# Reading a helical minibinder against a phage-type tail protein, one mutation at a time

Let's begin with the surface that the binder covers. On the target, a tail protein from Pseudomonadota, it is a mostly nonpolar helical ridge, rich in alanine and leucine, with acidic side chains along its edges and a small polar corner at one end. The binder is an 84-residue helical minibinder that lays its first and last helices across this ridge. Everything said here about structure or binding was computed, and none of it was measured.

Target sequence: MNNDTQNSAIIELDEPIKRGDNFITSLTVRKPKAGALRGISLIELANLNVSALQIVLPRITEPTLTAHDIANMDPADLLAVGAEVAGFLASKADRLSVSPAK

Starting binder sequence: SKKEENKKIFKKFIKKLLRRNGLNVDYDEVLKEVEKVIEGSPDSEIKDKLAEALKKLLSEKGADEEATQEIIAKAKIGANFLVQ

This is the structural model for those sequences.
């Protein structure tokens, strides 16, 4: 099945996030729309900048992560989540690259 | 050092990618090759060299092509973490 517009991705966490008496063991990350990207540098997001991720991830994760959750995530889990977010954006930009000389 | 710590994080990230895609390959062999690329390449070349090495190695191991492409795409994105 050719699905070049995946709307979400599911990520299993190696280090579950504690939420009260429960643990978040996996996340669904939604493809961000323009509104979810408000106030975020696309370059910083593409580079997996932690500050950019702390802003965007609360807007697009299920369960909703807080900035505090993100700051305390296992770094490899954060990279996996961030790569999905950046992947939603980069695949379109890379395929539709625009010549700067025009 | 920060570079050494980032390399450890990136290798763990690659291991997660391999596991998520259900690859039946020797993960330690893949991670060793990844480390060789990181240590042997200038920052400007890491993404391309990593993609080339993963494509060659996973293809040699008979990995599914769709899974291989997914791993390469995510590894290149994750490499931005190494070079910032």

On the target, the ridge ran through Pro75, Ala76, Leu79, Ala80, Ala83 and Ala86. The acidic edge comprised Glu12, Asp14, Asp74, Asp77 and Glu84, and the polar corner was Asn47, next to Ala46.

In the starting model, binder helix 1 set Ile9 and Phe13 on the ridge, while Lys12, Lys16, Arg19 and Arg20 faced the acids. From helix 4, Lys74 paired with target Glu84, Ile77 packed against Leu48, Ala83 and Ala86, Asn80 met the polar corner, and Phe81 touched Leu79. One oddity was binder Glu70, an acid sitting close to the target's acidic Glu84. This was our first baseline.

## Lys12→Ser / Phe13→Gln / Ile77→Val

Our first candidate carried Lys12→Ser/Phe13→Gln/Ile77→Val in the binder, and it was likely a much poorer binder than the baseline. In the baseline, Lys12 formed a salt bridge with target Asp74 and packed on Ala76, Phe13 covered Leu79, Ala80 and Ala83, and Ile77 sat on Leu48, Ala83 and Ala86. With all three changed, the model no longer placed the binder with confidence, so there were no new contacts to read. Swapping a greasy ring for polar glutamine probably suited the ridge badly, but the three mutations can't be separated. The baseline stayed as it was.

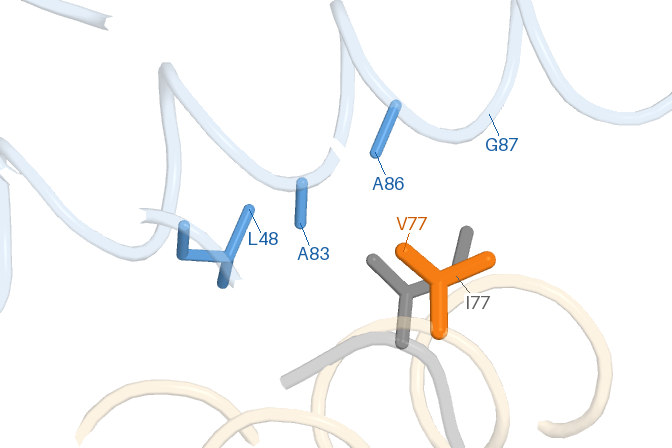
Close-up of Ile77→Val, with the old side chain in gray, the new one in orange and target residues Leu48, Ala83, Ala86 and Gly87 in blue. These views use one predicted model apiece and draw its polar contacts as dashes; a bond that most other predictions lack is treated as absent in the text.

## Phe13→Val / Lys16→Leu / Asn80→Gln

Following Phe13→Val/Lys16→Leu/Asn80→Gln, the modelled complex showed badly impaired binding. Lys16 had been the busiest polar residue in the interface: salt bridges with target Asp14 and Asp77, a side-chain hydrogen bond to the backbone of Glu12, and packing on Ala76. Asn80 had a side-chain hydrogen bond to the backbone of Ala46 and rested on Asn47. Again the prediction gave no dependable placement. Leucine has no charge to offer two aspartates, which may have contributed, though the smaller Val13 and the change at 80 came along with it. This candidate was dropped.

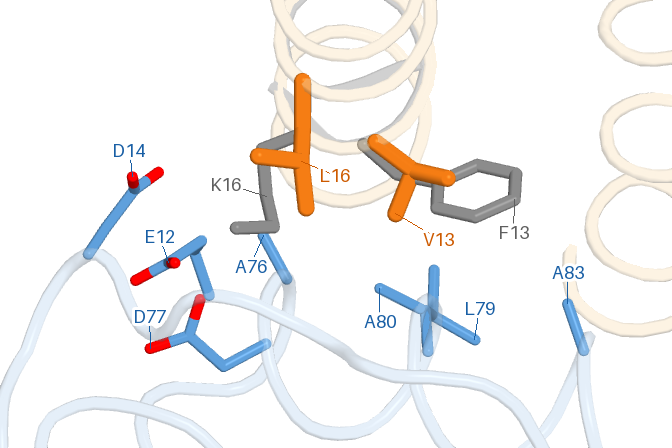
Close-up of Lys16→Leu and Phe13→Val, laid onto the earlier design's pose, with target residues Glu12, Asp14, Ala76, Asp77, Leu79, Ala80 and Ala83.

## Phe13→Lys

Now a single mutation. Phe13→Lys was predicted to render the binder far less potent at binding the target than the baseline. Phe13 sat mid-ridge on target Leu79, Ala80 and Ala83, all nonpolar. The model could not settle on where the lysine version docked. The likely reason is simple: a positive charge gains little from a leucine and two alanines. Lysine served well along the acidic edge in the baseline model, but this was not the edge. Phenylalanine stayed.

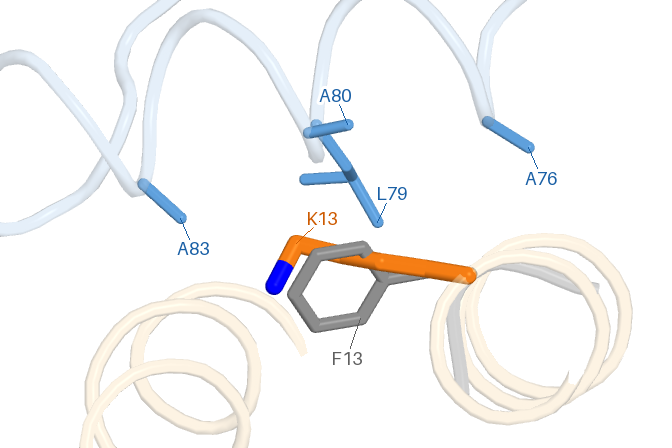
Close-up of Phe13→Lys, laid onto the earlier design's pose, with target residues Ala76, Leu79, Ala80 and Ala83.

## Phe13→Pro

The same position again. According to the structural model, Phe13→Pro sharply decreased binding to the target. The aromatic contact with target Leu79, Ala80 and Ala83 was given up, and no trustworthy docked arrangement replaced it. Proline is nonpolar, so polarity was not the issue here. More likely, proline disturbed helix 1 itself, since it fits poorly in the middle of a helix, and this helix carried much of the interface. The baseline was unchanged.

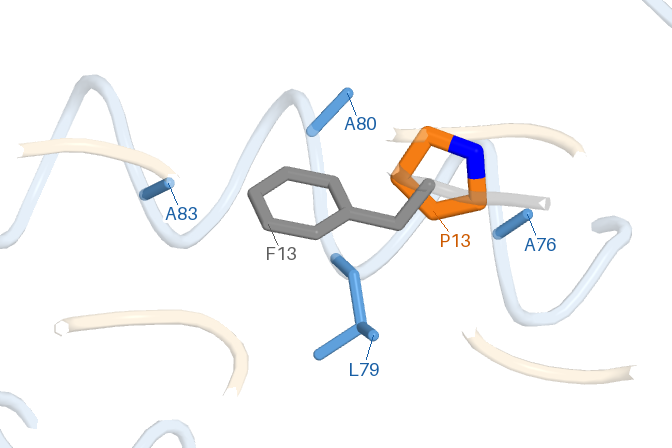
Close-up of Phe13→Pro, laid onto the earlier design's pose, with target residues Ala76, Leu79, Ala80 and Ala83.

## Phe13→Trp

What about a larger aromatic? With Phe13→Trp in the binder, the candidate was likely a poorer binder than the baseline, though this time the binder was still placed on the site. Trp13 kept all three of its predecessor's partners, target Leu79, Ala80 and Ala83. The losses were next door: Lys16 no longer packed on Ala76 or Asp77, and Lys74 came off Ala83. The extra bulk may have pushed these neighbors out of place. Phe13 was retained.

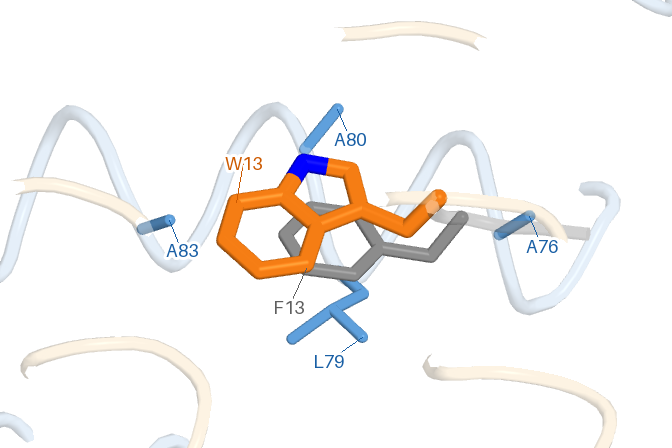
Close-up of Phe13→Trp, with target residues Ala76, Leu79, Ala80 and Ala83.

## Arg20→Lys

Arg20 lay further along helix 1, by the acidic edge. Following Arg20→Lys, the complex showed improved binding in the prediction. Arginine had made a salt bridge with target Glu84 and a side-chain hydrogen bond to the backbone of Ile10. Lysine kept the salt bridge, while the hydrogen bond was absent from this model. On contacts alone we would not have expected a gain, so they don't explain it. What we can say is that the positive charge opposite Glu84 was preserved. Lys20 was carried forward into a new baseline.

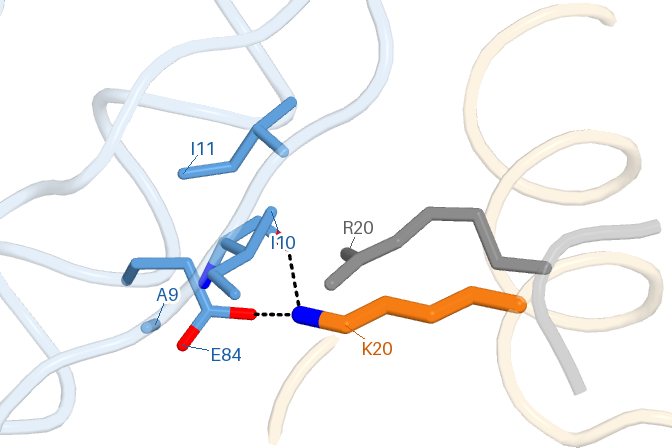
Close-up of Arg20→Lys, with target residues Ala9, Ile10, Ile11 and Glu84.

## Phe10→Ala / Glu70→Ile / Asn80→Ser

On that new baseline, Phe10→Ala/Glu70→Ile/Asn80→Ser was expected to render the binder less potent. Phe10 had only grazed target Leu79, and Ala10 touched nothing. Ile70 removed the acid near target Glu84 but found no partner of its own. Ser80 lost both the hydrogen bond to the Ala46 backbone and the packing on Asn47. Elsewhere, Phe81 picked up Leu48, but Lys20 lost its salt bridge with Glu84 and Lys74 its packing there. Serine was perhaps too short to reach the polar corner, though the mutations were not tested apart. The baseline held.

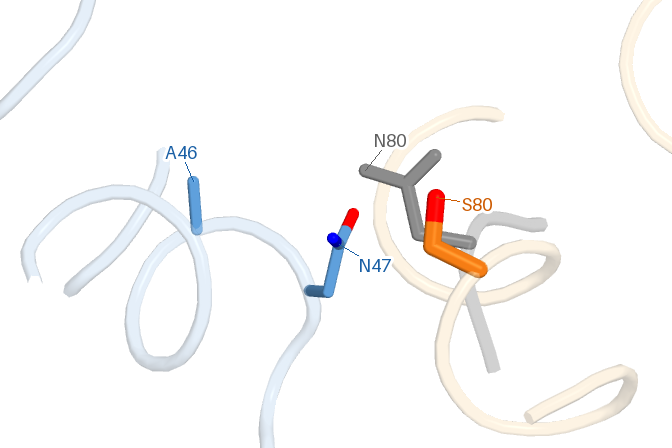
Close-up of Asn80→Ser, with target residues Ala46 and Asn47.

## Asn80→Gln

Here position 80 was changed alone. According to the structural model, Asn80→Gln left binding to the target essentially unaffected. Glutamine carries the same amide one carbon further out. It still packed on target Asn47, but the hydrogen bond to the Ala46 backbone was gone. Keeping a polar amide at the corner may have been enough to make up for that. With no predicted gain, the mutation was not adopted, and Asn80 remained.

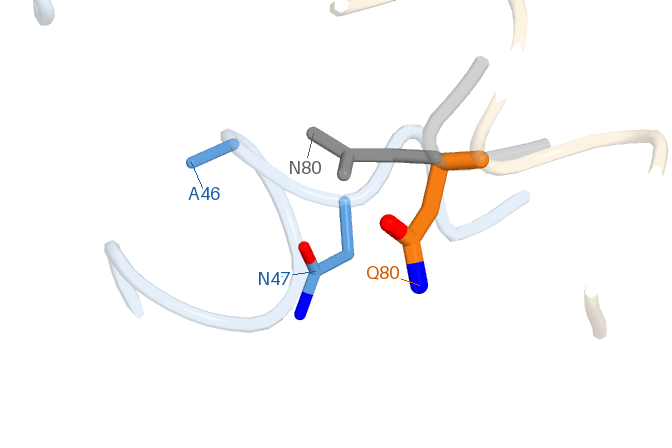
Close-up of Asn80→Gln, with target residues Ala46 and Asn47.

## Lys55→Tyr

Lys55 was on helix 3, away from the two helices that did the work. With Lys55→Tyr in the binder, the candidate was likely on par with the baseline. Lysine had no steady contact with the target, and neither did tyrosine. An aromatic side chain can only help an interface it reaches, and this one apparently did not. The baseline kept its lysine.

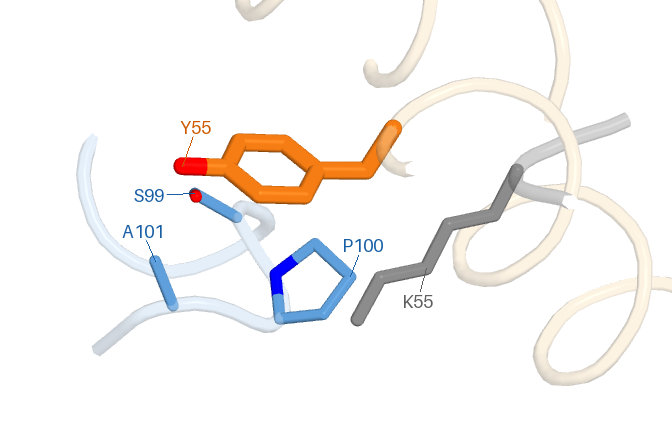
Close-up of Lys55→Tyr, with target residues Ser99, Pro100 and Ala101.

## Phe13→Tyr / Asn80→Gln / Phe81→Leu

Following Phe13→Tyr/Asn80→Gln/Phe81→Leu, the modelled complex showed improved binding. Tyr13 covered the same target residues as phenylalanine: Leu79, Ala80 and Ala83. Gln80 packed on Asn47 and now also hydrogen-bonded to it, in place of the earlier bond to the Ala46 backbone. Leu81 only skimmed Leu79, where Phe81 had packed, and Ile77 let go of Leu48. Asn80→Gln had been neutral alone, so the gain probably needed at least one of the other two; which one, we can't tell. All three were carried forward, joining Lys20 in the baseline.

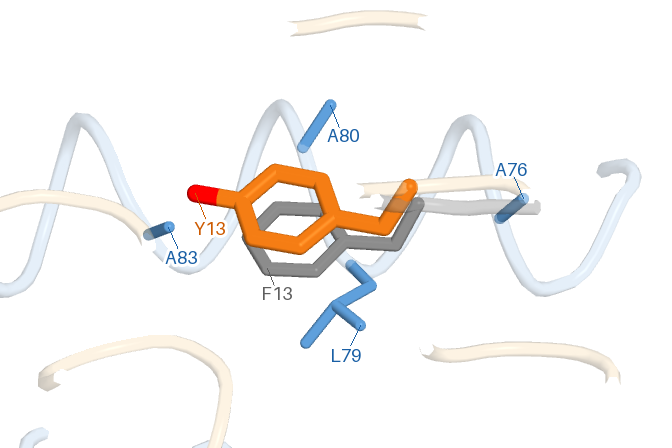
Close-up of Phe13→Tyr, with target residues Ala76, Leu79, Ala80 and Ala83.

## Ile9→Thr

Ile9 sat at the start of the helix 1 contact, packed on target Pro75 and Ala76. Ile9→Thr was predicted to render the binder about equally potent. Threonine is shorter and partly polar, yet it kept both partners. Its remaining methyl group may have been enough for this end of the ridge. As there was no advantage, isoleucine stayed in the baseline.

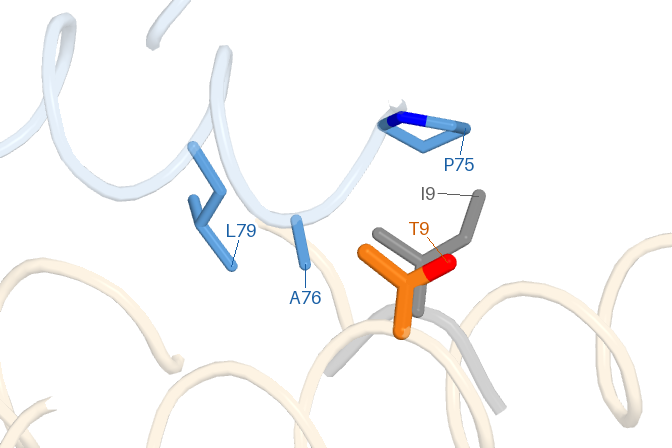
Close-up of Ile9→Thr, with target residues Pro75, Ala76 and Leu79.

## Lys16→Met / Gln69→Ile / Ala73→Phe

This candidate traded charge for grease. According to the structural model, Lys16→Met/Gln69→Ile/Ala73→Phe left binding to the target about where it was. Met16 gave up the salt bridges with target Asp14 and Asp77 and the hydrogen bond to the Glu12 backbone, keeping only packing on Ala76 and Asp77. On helix 4, Ile69 reached Val98 and Ser99, while Phe73 found Gly87, Ala90, Arg95 and Val98; neither position had touched the target before. Lys12 also gained a salt bridge with Glu15, and Ile77 packed on Ala86. The new nonpolar contacts may have offset the lost charge pairs. The baseline was not replaced.

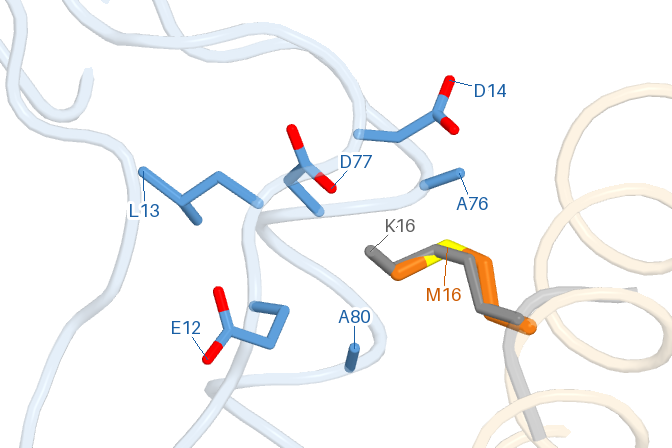
Close-up of Lys16→Met, with target residues Glu12, Leu13, Asp14, Ala76, Asp77 and Ala80.

## Tyr13→Trp

Tryptophan returned to position 13, this time replacing tyrosine. With Tyr13→Trp in the binder, the candidate was likely a much poorer binder than the baseline. Yet the direct contacts looked the same, with target Leu79, Ala80 and Ala83 all still covered. The one listed loss was Lys16's packing on Ala76. Tryptophan's size is again the plausible culprit, but the contacts don't account for so large a drop. Tyr13 stayed.

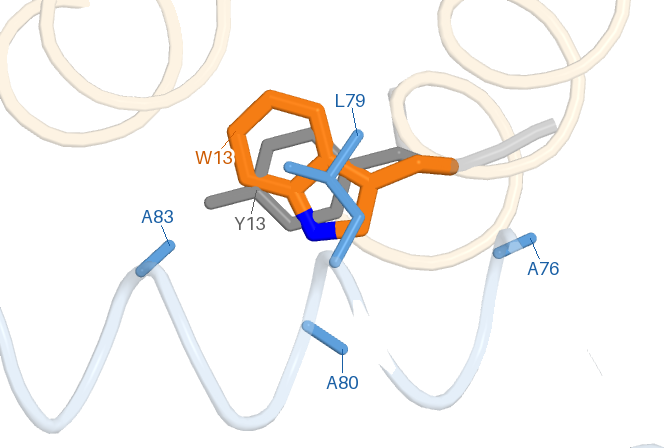
Close-up of Tyr13→Trp, with target residues Ala76, Leu79, Ala80 and Ala83.

## Phe10→Ala / Lys16→Arg / Gln80→Tyr

Following Phe10→Ala/Lys16→Arg/Gln80→Tyr, the complex showed severely impaired binding in the prediction. Arg16 kept its charge and the hydrogen bond to the Glu12 backbone, but lost both aspartate salt bridges and packed on target Ala80 instead. Tyr80 only brushed Asn47, without glutamine's hydrogen bond. Ala10 touched nothing, and Lys20 lost its salt bridge with Glu84. Lys12 gained one with Glu15, and Leu81 packed on Leu48 and Ala83. The likely cost lay in the lost charge pairs, though no single mutation can be blamed. The candidate was set aside.

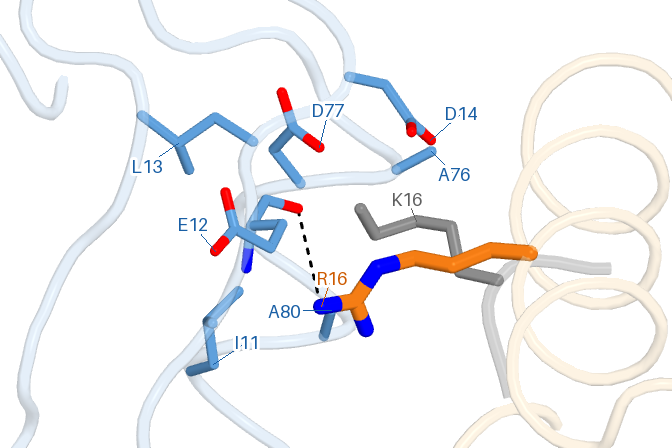
Close-up of Lys16→Arg, with target residues Ile11, Glu12, Leu13, Asp14, Ala76, Asp77 and Ala80.

## Ile9→Val / Ile77→Val / Gln84→Arg

These looked like gentle changes. Even so, Ile9→Val/Ile77→Val/Gln84→Arg was predicted to render the binder far less potent than the baseline. Val9 kept target Pro75 and Ala76 and added Leu79, and Val77 held on to Ala83. Arg84, in the loop after helix 4, packed on Asn47 but lost glutamine's side-chain hydrogen bond to that residue's backbone. Glu70 also no longer sat near Glu84. These small shifts don't explain so large a fall, and we left it unexplained. The baseline stood.

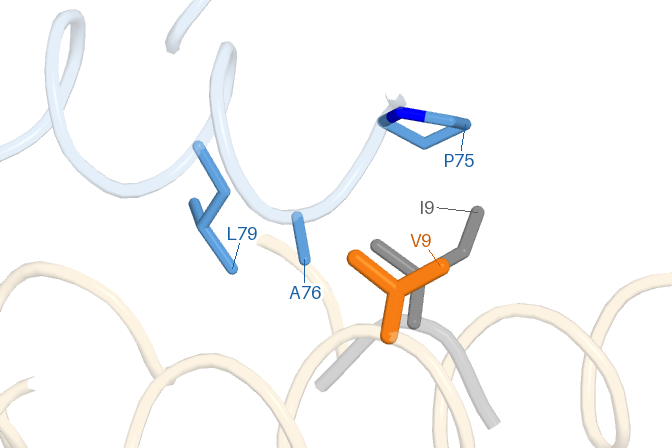
Close-up of Ile9→Val, with target residues Pro75, Ala76 and Leu79.

## Lys20→Arg / Lys74→Gly / Gly78→Leu

According to the structural model, Lys20→Arg/Lys74→Gly/Gly78→Leu greatly decreased binding to the target. In the current baseline, Lys20 and Lys74 both formed salt bridges with target Glu84, and Lys20 also had a side-chain hydrogen bond to the Ile10 backbone. Gly78 merely skimmed Leu48 and Leu79. The altered binder had no reliable predicted placement. Glycine at 74 removed one of the two positive charges facing Glu84, a plausible part of the trouble, but the effects can't be divided. Nothing was carried forward.

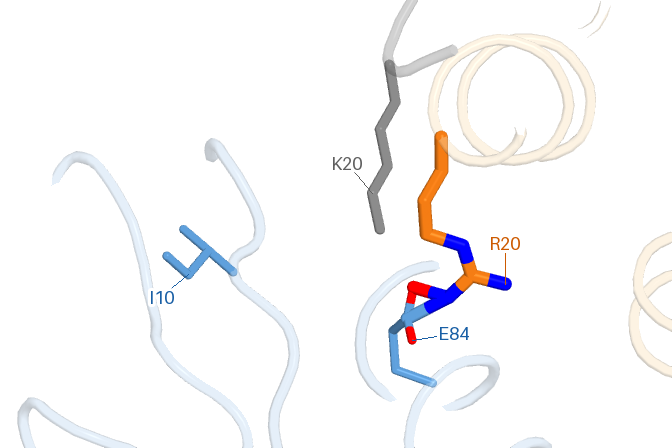
Close-up of Lys20→Arg, with target residues Ile10 and Glu84.

## Tyr13→Trp / Glu70→Gln / Lys74→Asp

With Tyr13→Trp/Glu70→Gln/Lys74→Asp in the binder, the candidate was likely a far poorer binder than the baseline. Trp13 again covered target Leu79, Ala80 and Ala83. Gln70 removed one acid from the vicinity of Glu84, but Asp74 brought in another, where Lys74 had made a salt bridge. Putting like charge against Glu84 was probably unhelpful. Still, Tyr13→Trp alone had already been predicted to cost a great deal, so the other two can't be judged here. The baseline was kept.

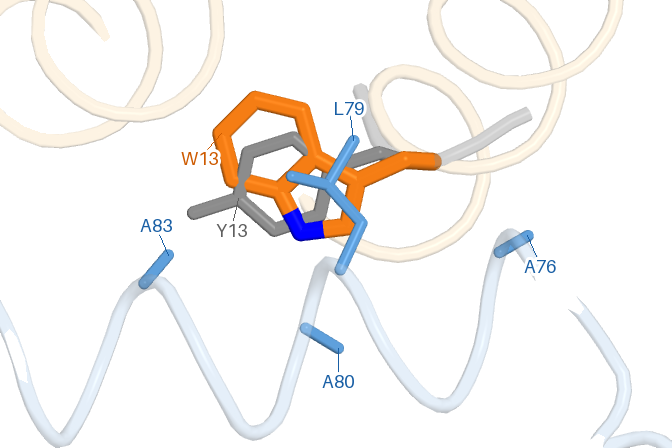
Close-up of Tyr13→Trp, with target residues Ala76, Leu79, Ala80 and Ala83.

## Gln80→Asn

Finally, position 80 went back to its original residue. Following Gln80→Asn, the modelled complex showed impaired binding. Asparagine recovered the side-chain hydrogen bond to the Ala46 backbone and still packed on target Asn47, but lost glutamine's hydrogen bond to Asn47. Glutamine's longer reach may have suited this baseline better. The same exchange had looked neutral before Tyr13 and Leu81 were present, so the preference seems to depend on context. Gln80 stayed.

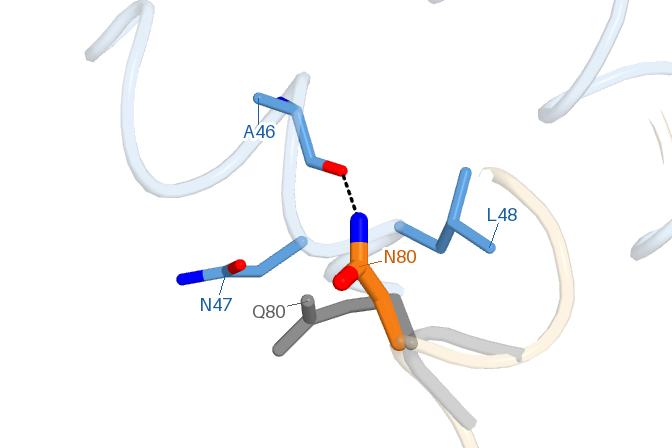
Close-up of Gln80→Asn, with target residues Ala46, Asn47 and Leu48.

## The design that came out

The best predicted binder was therefore the start plus Arg20→Lys, followed by Phe13→Tyr/Asn80→Gln/Phe81→Leu. It was predicted to bind better than the starting design, in a confidently modelled interface.

Final binder sequence: SKKEENKKIFKKYIKKLLRKNGLNVDYDEVLKEVEKVIEGSPDSEIKDKLAEALKKLLSEKGADEEATQEIIAKAKIGAQLLVQ

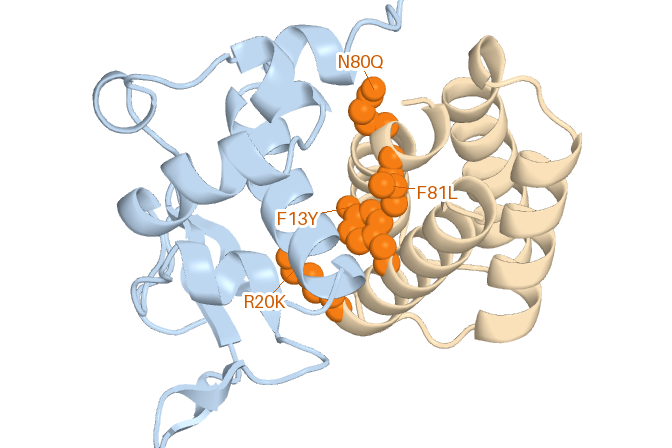
The whole final complex, with the target in pale blue, the binder in pale orange and the side chains that differ from the start as orange spheres.

## What this target wants from a binder

The predictions favor a mid-sized aromatic at binder position 13, over target Leu79, Ala80 and Ala83. Lysine and proline there each did badly alone, and tryptophan was disfavored on both baselines. Tyrosine arrived only in company, so its edge over phenylalanine is unproven.

Around that center, they favor positive charge facing the target's acids. Lysine was preferred to arginine at 20, opposite Glu84. Lys74 faces the same acid, and its replacements by glycine and aspartate appeared only in poor combinations. Lys16 suits Asp14 and Asp77, but methionine was tolerated when new nonpolar contacts came with it.

At the polar corner, they favor an amide at 80, with glutamine ahead of asparagine in the final context. Position 9 needs modest nonpolar contact, and threonine sufficed. Isoleucine at 77 is a sensible default, since valine was never tested alone.

What to avoid, on this evidence, is charge or a helix breaker at the center of the ridge, and excess bulk there even when the contacts look intact. Adding acids near Glu84 also looks unwise, though that was never isolated. Mutations at positions that don't reach the target, such as 55, promise little.